# Designing a minibinder for a C_GCAxxG_C_C family protein

The site on this C_GCAxxG_C_C family protein from Bacteroidota poses a problem of mixed chemistry. Its largely helical surface sets aromatic and aliphatic side chains among acidic and basic ones, so a binder has to cover nonpolar groups without stranding charges away from water. All structures and binding effects described here were computed, and none was measured.

Target sequence: MDKTEQAVALYKKDYHCSQSVFVSFCEEFGIGREQGFKLSKFAGAGFLWYGDFCGAITGALMIYGLKYAPGEKQDEFAEEIFFHVCNEHIRRFEKIHGSIKCRNLLDKDLSKEEELTEIRENDLFNLKCPGFVKDSAEILSQIIKETDERMLKFRSASE

Starting binder, 66 residues with three helices: MDEDLTPEEKKSYEMAKRLVQIIKDGDDEAEEELLREYREHLKEAKKEGIDEETPPLYRLLRRQLR

A model of the two together, with the target as the first chain:
Amino acid sequence: MDKTEQAVALYKKDYHCSQSVFVSFCEEFGIGREQGFKLSKFAGAGFLWYGDFCGAITGALMIYGLKYAPGEKQDEFAEEIFFHVCNEHIRRFEKIHGSIKCRNLLDKDLSKEEELTEIRENDLFNLKCPGFVKDSAEILSQIIKETDERMLKFRSASE
Amino acid sequence: MDEDLTPEEKKSYEMAKRLVQIIKDGDDEAEEELLREYREHLKEAKKEGIDEETPPLYRLLRRQLR
């Protein structure tokens, strides 16, 4: 199944945007589905319902961490690649949607009770956020493909 | 750091730097040039009996493709 389609399907089952993106990708990087739901829950609703950094982006950045970030041992090249792919993700998302903050993407600050009521009454979580989840998962797939294809040329040459 | 590297390690380190920059820039022409140089490097390493799996570039490729 297409991971972008999977991410949108999870969101439509009322999982958070961060969980929807992260869980759709996490198993191939050694994080079980159950642990994936737990680890990514905090980033939902713009970080713990603060209406801040979009959870769909945070979920993707967590995947870049699993794939590209150095672990316990320092690795300057892995670190440069990790920050590059994270910043490129943010740049592409912001170019499409104009912001990376949940409150700006919805034009309502869900951290304020009155505005959260308006979001729910106008069904904005279902009208807008599937698109943010979809695009973040698509950018994640594209960046991984682009980055890995370049490295695979060199790995194949050494075989 | 650089002063303690063997010629092979220094070359591999410089190739790793170039690959990272190619990824950041999306530079297909630089990639083609580096790939040609990398293939020649591997041939020289085999001819001289040097372990081709120790260079920093090879370790980077293993790490990023896991």
């Amino acid at each position: 199944m297409d991971k972008t389609e999977q991410a949108v399907a999870l969101y439509k089952k009322d999982y958070h945007c961060s969980q929807s993106v992260f869980v759709s990708f996490c198993e191939e990087f050694g994080i079980g589905r159950e642990q994936g739901f737990k680890l990514s829950k905090f980033a939902g609703a713009g970080f713990l319902w603060y209406g801040d950094f979009c959870g769909a982006i945070t979920g993707a950045l967590m995947i870049y961490g699993l794939k590209y970030a150095p672990g316990e041992k320092q690795d300057e090249f892995a670190e440069e690649i990790f920050f590059h792919v994270c910043n490129e993700h943010i740049r592409r998302f912001e170019k499409i949607h104009g912001s990376i903050k949940c409150r700006n993407l919805l034009d309502k600050d869900l951290s304020k009770e009155e505005e959260l009521t308006e979001i729910r009454e106008n069904d904005l979580f279902n009208l807008k956020c599937p698109g943010f989840v979809k695009d973040s998962a698509e950018i994640l797939s594209q960046i991984i493909k682009e980055t890995d294809e370049r490295m695979l040329k060199f790995r194949s040459a050494s075989e | 750091m650089d002063e303690d590297l063997t010629p092979e390690e220094k070359k591999s380190y410089e190739m790793a730097k170039r690959l990272v920059q190619i990824i950041k820039d999306g530079d297909d022409e630089a990639e083609e040039e580096l790939l040609r140089e990398y293939r020649e490097h591997l041939k020289e390493a085999k001819k001289e009996g040097i372990d081709e799996e120790t260079p920093p570039l090879y370790r980077l490729l293993r790490r990023q493709l896991r």

Every mutation is in the binder. Each trial was made from, and compared with, the current lead, which at first was the starting binder.

## 1. Leu60Phe + Gln64Met

Predicted affinity increased with Leu60Phe + Gln64Met, and this helix 3 variant became the current lead. Leu60 had rested on target Phe77 and Ile81, whereas Phe60 met Phe77 and Met151. Met64 gave up glutamine's hydrogen bond to the target Tyr68 backbone, bonded through its own backbone to Lys67, and added Ala78 and Ile81 to its packing on Tyr68 and Met151. More nonpolar side chains probably suited this greasy patch, though neither mutation was tested alone.

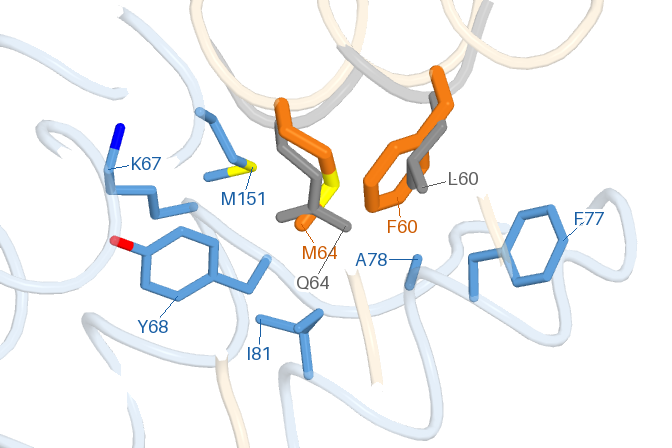
Leu60Phe + Gln64Met (old side chains gray, new ones orange) beside target Tyr68, Phe77, Ile81 and Met151 (blue). Each close-up shows one of several predicted models, with close polar atoms joined by dashes; some don't hold up in repeat predictions, and the text doesn't count them.

## 2. Lys11Arg

Lys11Arg left computed binding about the same and was not kept. Neither side chain at this helix 1 position made lasting contact with the target, and the positive charge was conserved.

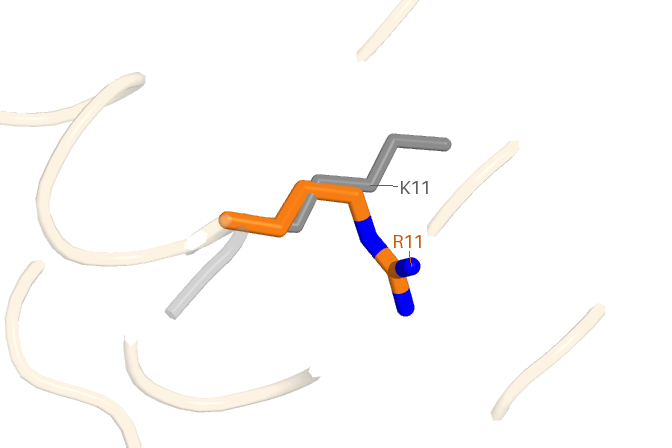
Lys11Arg, with no target residue near enough to draw.

## 3. Arg39Ile

Arg39Ile was predicted to weaken binding greatly. Both residues only grazed target Ala157 from helix 2, so direct contact does not explain the result. Nearby, binder Leu35 lost its packing on target Lys153, and Leu42 on Ala157. Isoleucine, which branches at the β carbon and favors helices less than arginine, may have unsettled helix 2.

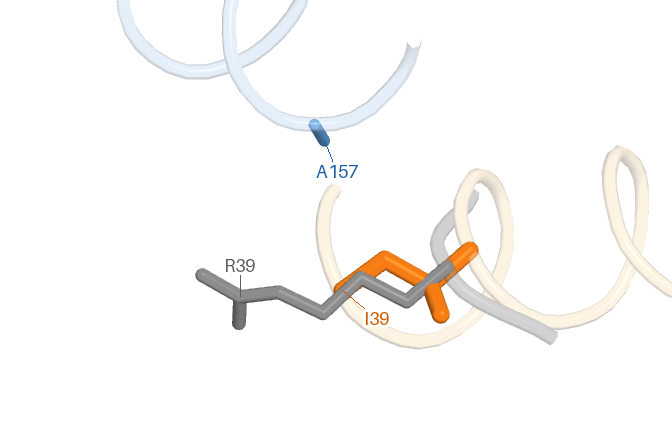
Arg39Ile beside target Ala157.

## 4. Asp2Asn + Lys47Glu

Asp2Asn + Lys47Glu made no appreciable difference to predicted affinity, and the current lead stayed. Removing a charge near the N terminus and reversing one on helix 2 affected only positions away from the interface.

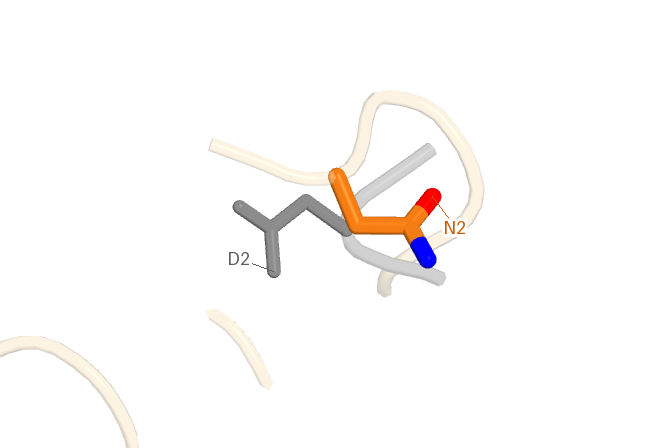
Asp2Asn, with no target residue within drawing range.

## 5. Asp27Gln + Arg39Val

With Asp27Gln + Arg39Val, the design was far less likely to bind, by the model. Loop residue Asp27 had only brushed target Arg150, as Arg39 had Ala157, and the variant could not be placed reliably. Valine is β-branched like isoleucine, which fits the helix explanation, but losing the aspartate may also have mattered.

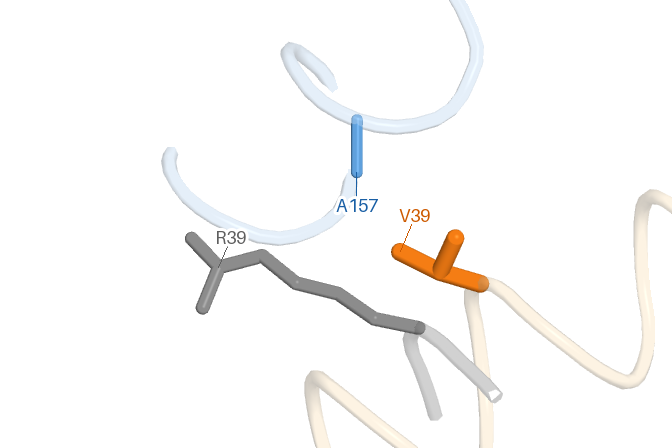
Arg39Val next to target Ala157.

## 6. Met64Ala + Leu65Glu

Computed binding went down with Met64Ala + Leu65Glu. Ala64 kept the backbone hydrogen bond to target Lys67 and the contact with Met151, but fell short of Tyr68, Ala78 and Ile81. Leu65 had lain against target Asp148, Met151, Leu152 and Arg155, whereas Glu65 touched only Arg155. The end of helix 3 thus covered less nonpolar surface, a likely cause of the decline.

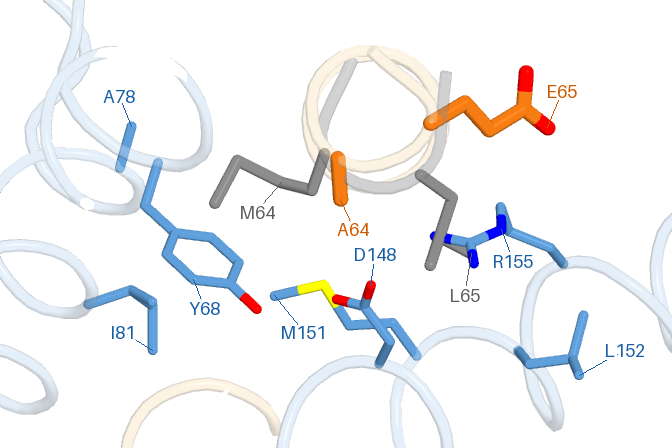
Met64Ala + Leu65Glu with target Tyr68, Ile81, Met151, Leu152 and Arg155.

## 7. Val20Leu + Asp27Glu

Val20Leu + Asp27Glu gave a much poorer predicted binder, with no dependable position on the target. Val20 in helix 1 had nestled among target Phe77, Glu80 and Ile81, where leucine may be too long. The loop mutation kept its charge, but it too lengthened a side chain and could have contributed.

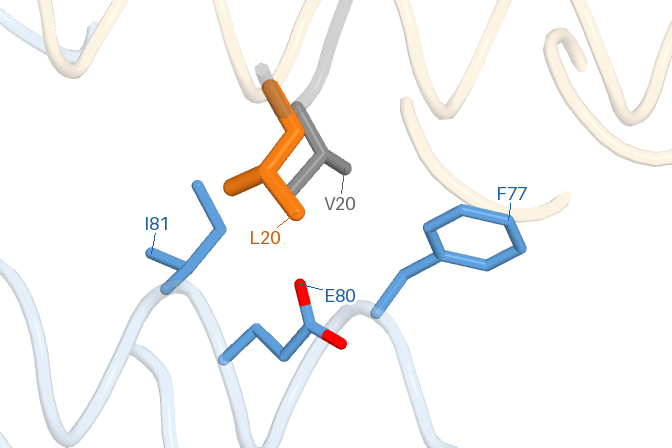
Val20Leu among target Phe77, Glu80 and Ile81.

## 8. Val20Lys + Leu65Gln

Predicted affinity decreased sharply with Val20Lys + Leu65Gln, and the model settled on no clear binding arrangement. Lysine brought length and charge to valine's seat on target Phe77 and Ile81, while glutamine put an amide where leucine had met Met151 and Leu152. Either could be costly, since polar groups shed water to enter such places.

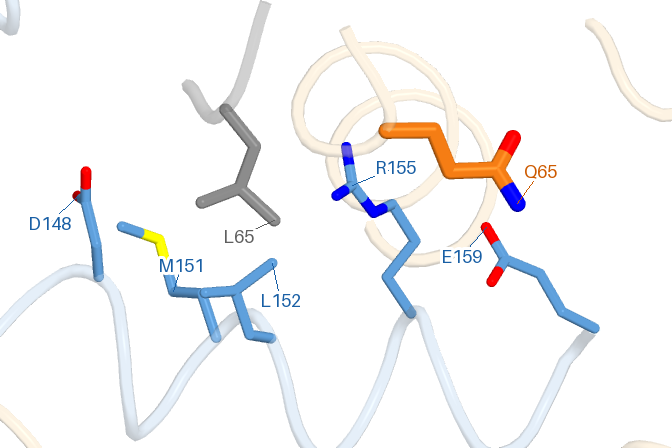
Leu65Gln, overlaid on the current lead's pose, near target Asp148, Met151, Leu152 and Arg155.

## 9. Lys24Tyr

Lys24Tyr alone was predicted to weaken binding severely. Lys24 in helix 1 had formed a salt bridge with target Glu80 and leaned on His84, and the variant's placement was uncertain. Tyrosine has neither the charge nor the flexibility of lysine, so this edge of the site appears to favor a slender, basic side chain.

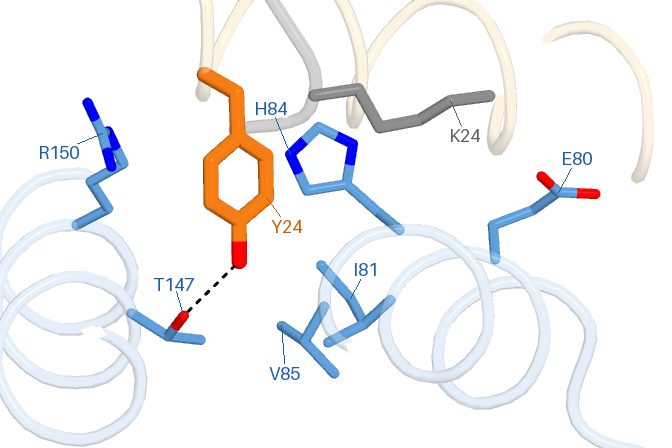
Lys24Tyr near target Glu80, Ile81 and His84.

## 10. Ile22Asn + Glu31Gly

Ile22Asn + Glu31Gly was a poorer predicted binder. Glu31 in helix 2 had formed salt bridges with target Arg150 and Lys153 and packed against Phe154, while glycine only skimmed Phe154. Asn22 in helix 1 turned a glancing contact with Arg150 into a hydrogen bond, and binder Glu32 paired with Lys153. These gains apparently did not make up for the missing glutamate, although glycine may also have loosened the helix.

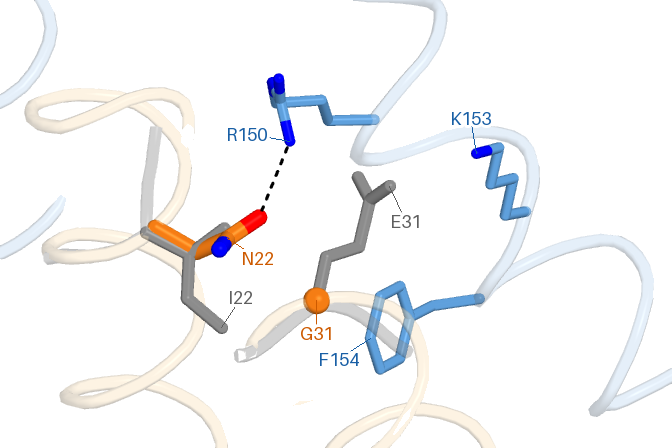
Ile22Asn + Glu31Gly facing target Arg150, Lys153 and Phe154.

## 11. Glu14Leu + Leu57Met

Computed binding went up with Glu14Leu + Leu57Met, and both mutations entered the current lead. Leu57 in helix 3 had made no persistent target contact, but the longer, unbranched methionine reached target Phe154. Binder Phe60 also picked up Ile81, while Tyr38 lost Ser158. Added cover on Phe154 is a plausible explanation, although position 14, off the interface before and after, could have helped through helix 1.

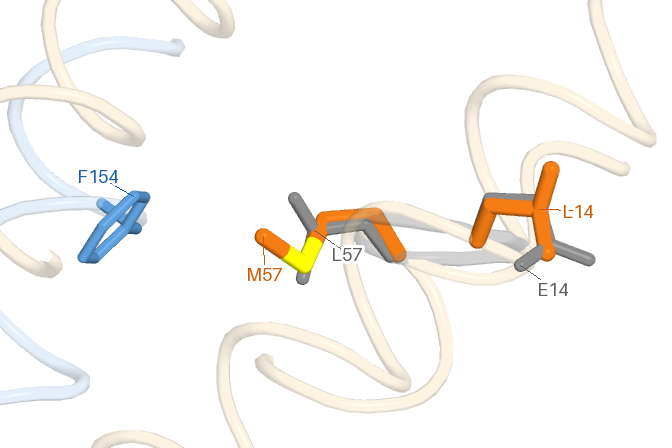
Glu14Leu + Leu57Met, with target Phe154.

## 12. Met57Leu + Phe60Ile

Met57Leu + Phe60Ile caused a large decrease in predicted affinity. Restoring leucine removed the contact with target Phe154. Ile60 retained Phe77 but lost Ile81 and Met151, which the phenylalanine ring had spanned, and binder Ile23 also came away from Ile81. Although Met64 gained Ile81, the nonpolar center was probably left underfilled.

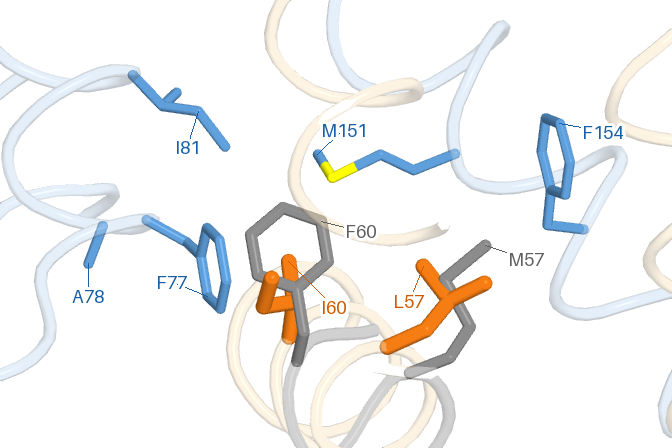
Met57Leu + Phe60Ile against target Phe77, Ile81, Met151 and Phe154.

## 13. Arg39Ile

Arg39Ile, now made in the updated lead, again left the design much less likely to bind, by the model. This time no trustworthy complex emerged. Arginine's faint contact with target Ala157 cannot account for that, which again suggests a role in the binder's own structure.

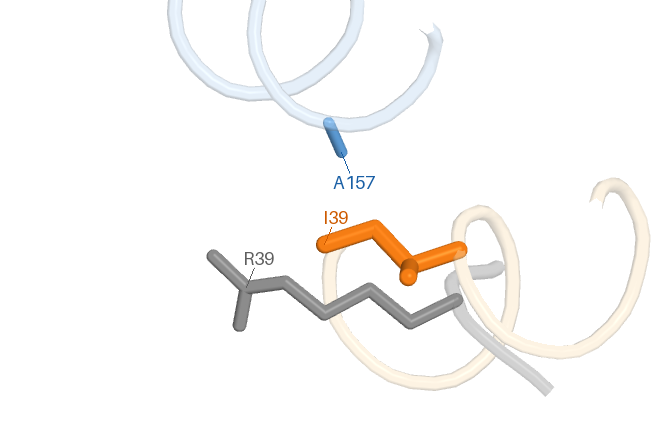
Arg39Ile, superimposed on the current lead's pose, beside target Ala157.

## 14. Glu31Arg + Tyr38Leu

Computed binding fell steeply with Glu31Arg + Tyr38Leu, and the binder's position became uncertain. Arg31 would bring a positive charge up to target Arg150 and Lys153, the glutamate's former partners. Leucine also removed the helix 2 ring that had covered target Phe154 and Ala157. Repulsion and lost packing are both plausible causes.

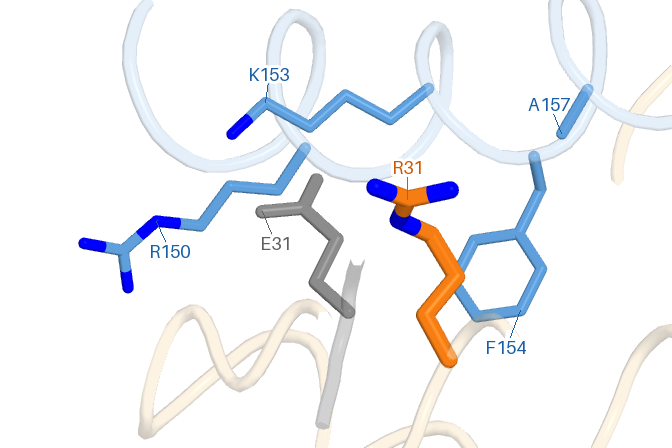
Glu31Arg facing target Arg150, Lys153 and Phe154.

## 15. Glu31Ser + Leu65Phe

Glu31Ser + Leu65Phe was a far poorer predicted binder. The short, neutral serine lost the salt bridges to target Arg150 and Lys153 and scarcely reached Lys153 or Phe154, though binder Glu32 again paired with Lys153. Phe65 kept leucine's partners, target Asp148, Met151, Leu152 and Arg155. The contacts point toward position 31, but the drop exceeded that in the glycine trial, so the bulkier ring may have contributed.

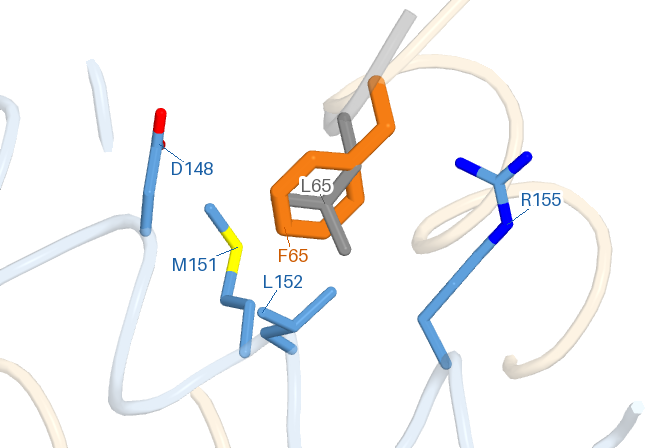
Leu65Phe among target Asp148, Met151, Leu152 and Arg155.

## 16. Lys17Arg + Met64Phe

Predicted affinity decreased with Lys17Arg + Met64Phe. Arg17 in helix 1 stayed on target Phe77 and gained salt bridges with Glu76 and Glu80. Phe64 still packed on target Tyr68, Ala78 and Met151 but lost the backbone hydrogen bond to Lys67. The rigid ring may have displaced the end of helix 3, and exposed salt bridges often add little because they compete with water.

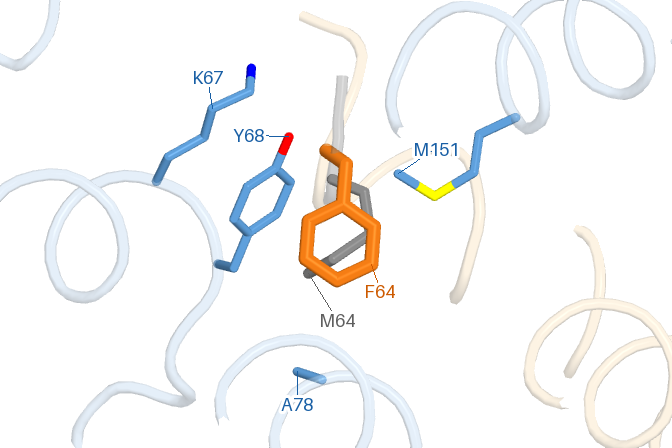
Met64Phe beside target Lys67, Tyr68, Ala78 and Met151.

## 17. Lys24Leu + Arg63Tyr

Lys24Leu + Arg63Tyr was predicted to weaken binding drastically, leaving no well-defined complex. Lys24 had paired with target Glu80, and Arg63 in helix 3 with Asp75, and neither neutral replacement can form a salt bridge. This agrees with Lys24Tyr but leaves the separate value of Arg63 unknown.

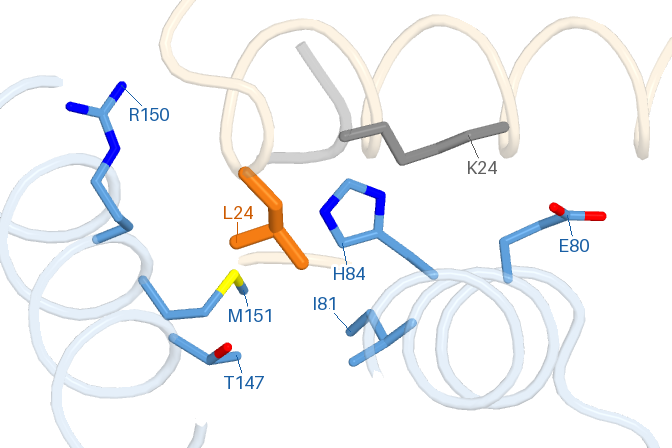
Lys24Leu near target Glu80, Ile81 and His84.

## 18. Ala16Ile + Leu19Ala

Ala16Ile + Leu19Ala made binding far less likely, by the model, and gave no reliable placement. In helix 1, Ala16 had sat against target Phe77 and Leu19 against Phe154. Isoleucine may have crowded the first ring while alanine left a gap at the second.

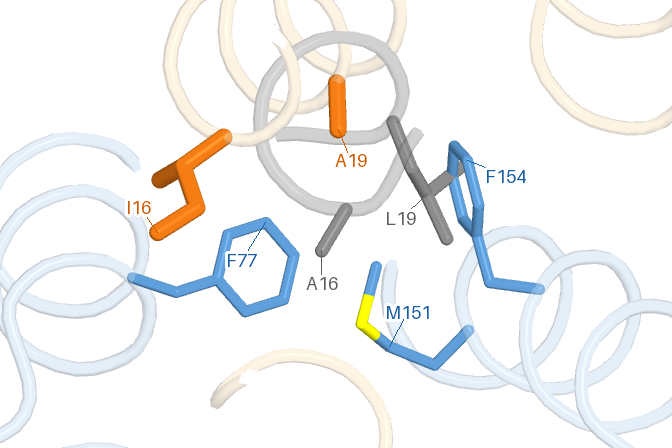
Ala16Ile + Leu19Ala with target Phe77, Met151 and Phe154.

## 19. Pro55Ser

Pro55Ser was predicted to strengthen binding and was carried forward. Neither residue, in the loop before helix 3, made sustained target contact, but binder Leu61 gained packing on target Arg155. Releasing proline's backbone constraint may have let helix 3 settle more closely, though the contacts do not establish this.

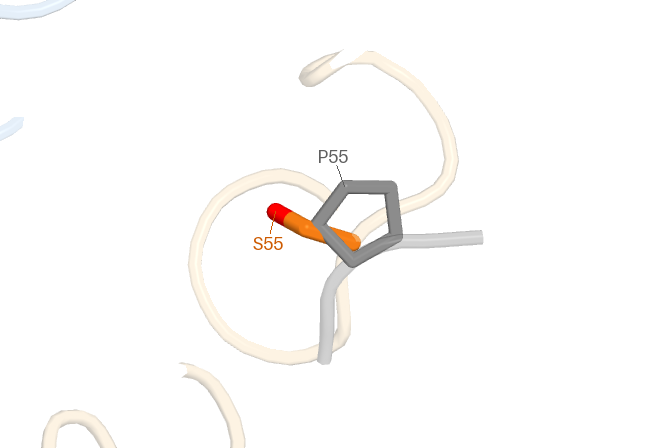
Pro55Ser, with no target residue close enough to show.

## The final design

The best design overall carried Glu14Leu + Pro55Ser + Leu57Met + Leu60Phe + Gln64Met. It was a much better predicted binder than the starting design, and its interface was modelled with confidence. Met57's contact with target Phe154 was not a steady feature of this last model, which leaves its role less certain.

Final sequence: MDEDLTPEEKKSYLMAKRLVQIIKDGDDEAEEELLREYREHLKEAKKEGIDEETSPMYRFLRRMLR

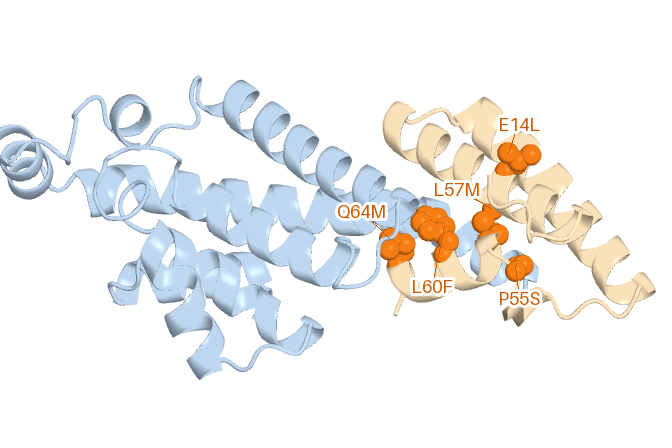
The final complex, with the target pale blue, the binder pale orange and side chains that differ from the start as orange spheres.

## What the predictions favor at this site

The predictions favor close nonpolar packing over target Phe77, Ile81, Met151 and Phe154. On binder helix 3, that meant aromatic Phe60, flexible Met64 reaching target Tyr68, and Leu61 and Leu65 on the helix bearing Met151. Helix 1 supplied small Ala16 and Val20 against target Phe77, with Leu19 and Ile23 alongside, and helix 2 covered target Phe154 with Leu34, Leu35 and Tyr38.

Around the rim, the predictions favor opposite charges: binder Lys24 for target Glu80, and Glu31 for Arg150 and Lys153. Binder Asp28 and Arg63 also paired with target Arg150 and Asp75, although their individual worth was not tested. Away from the main contacts, Arg39 and Ser55 were preferred.

Designs fared worse in the model when they lost the charge at binder position 24 or 31, enlarged 16 or 20, shrank 19, 38, 60 or 64, put a ring at 64 or 65, made 65 polar, altered Asp27, or placed a β-branched residue at 39. Only Lys24Tyr and Arg39Ile were isolated among these, so the other cautions rest on paired mutations.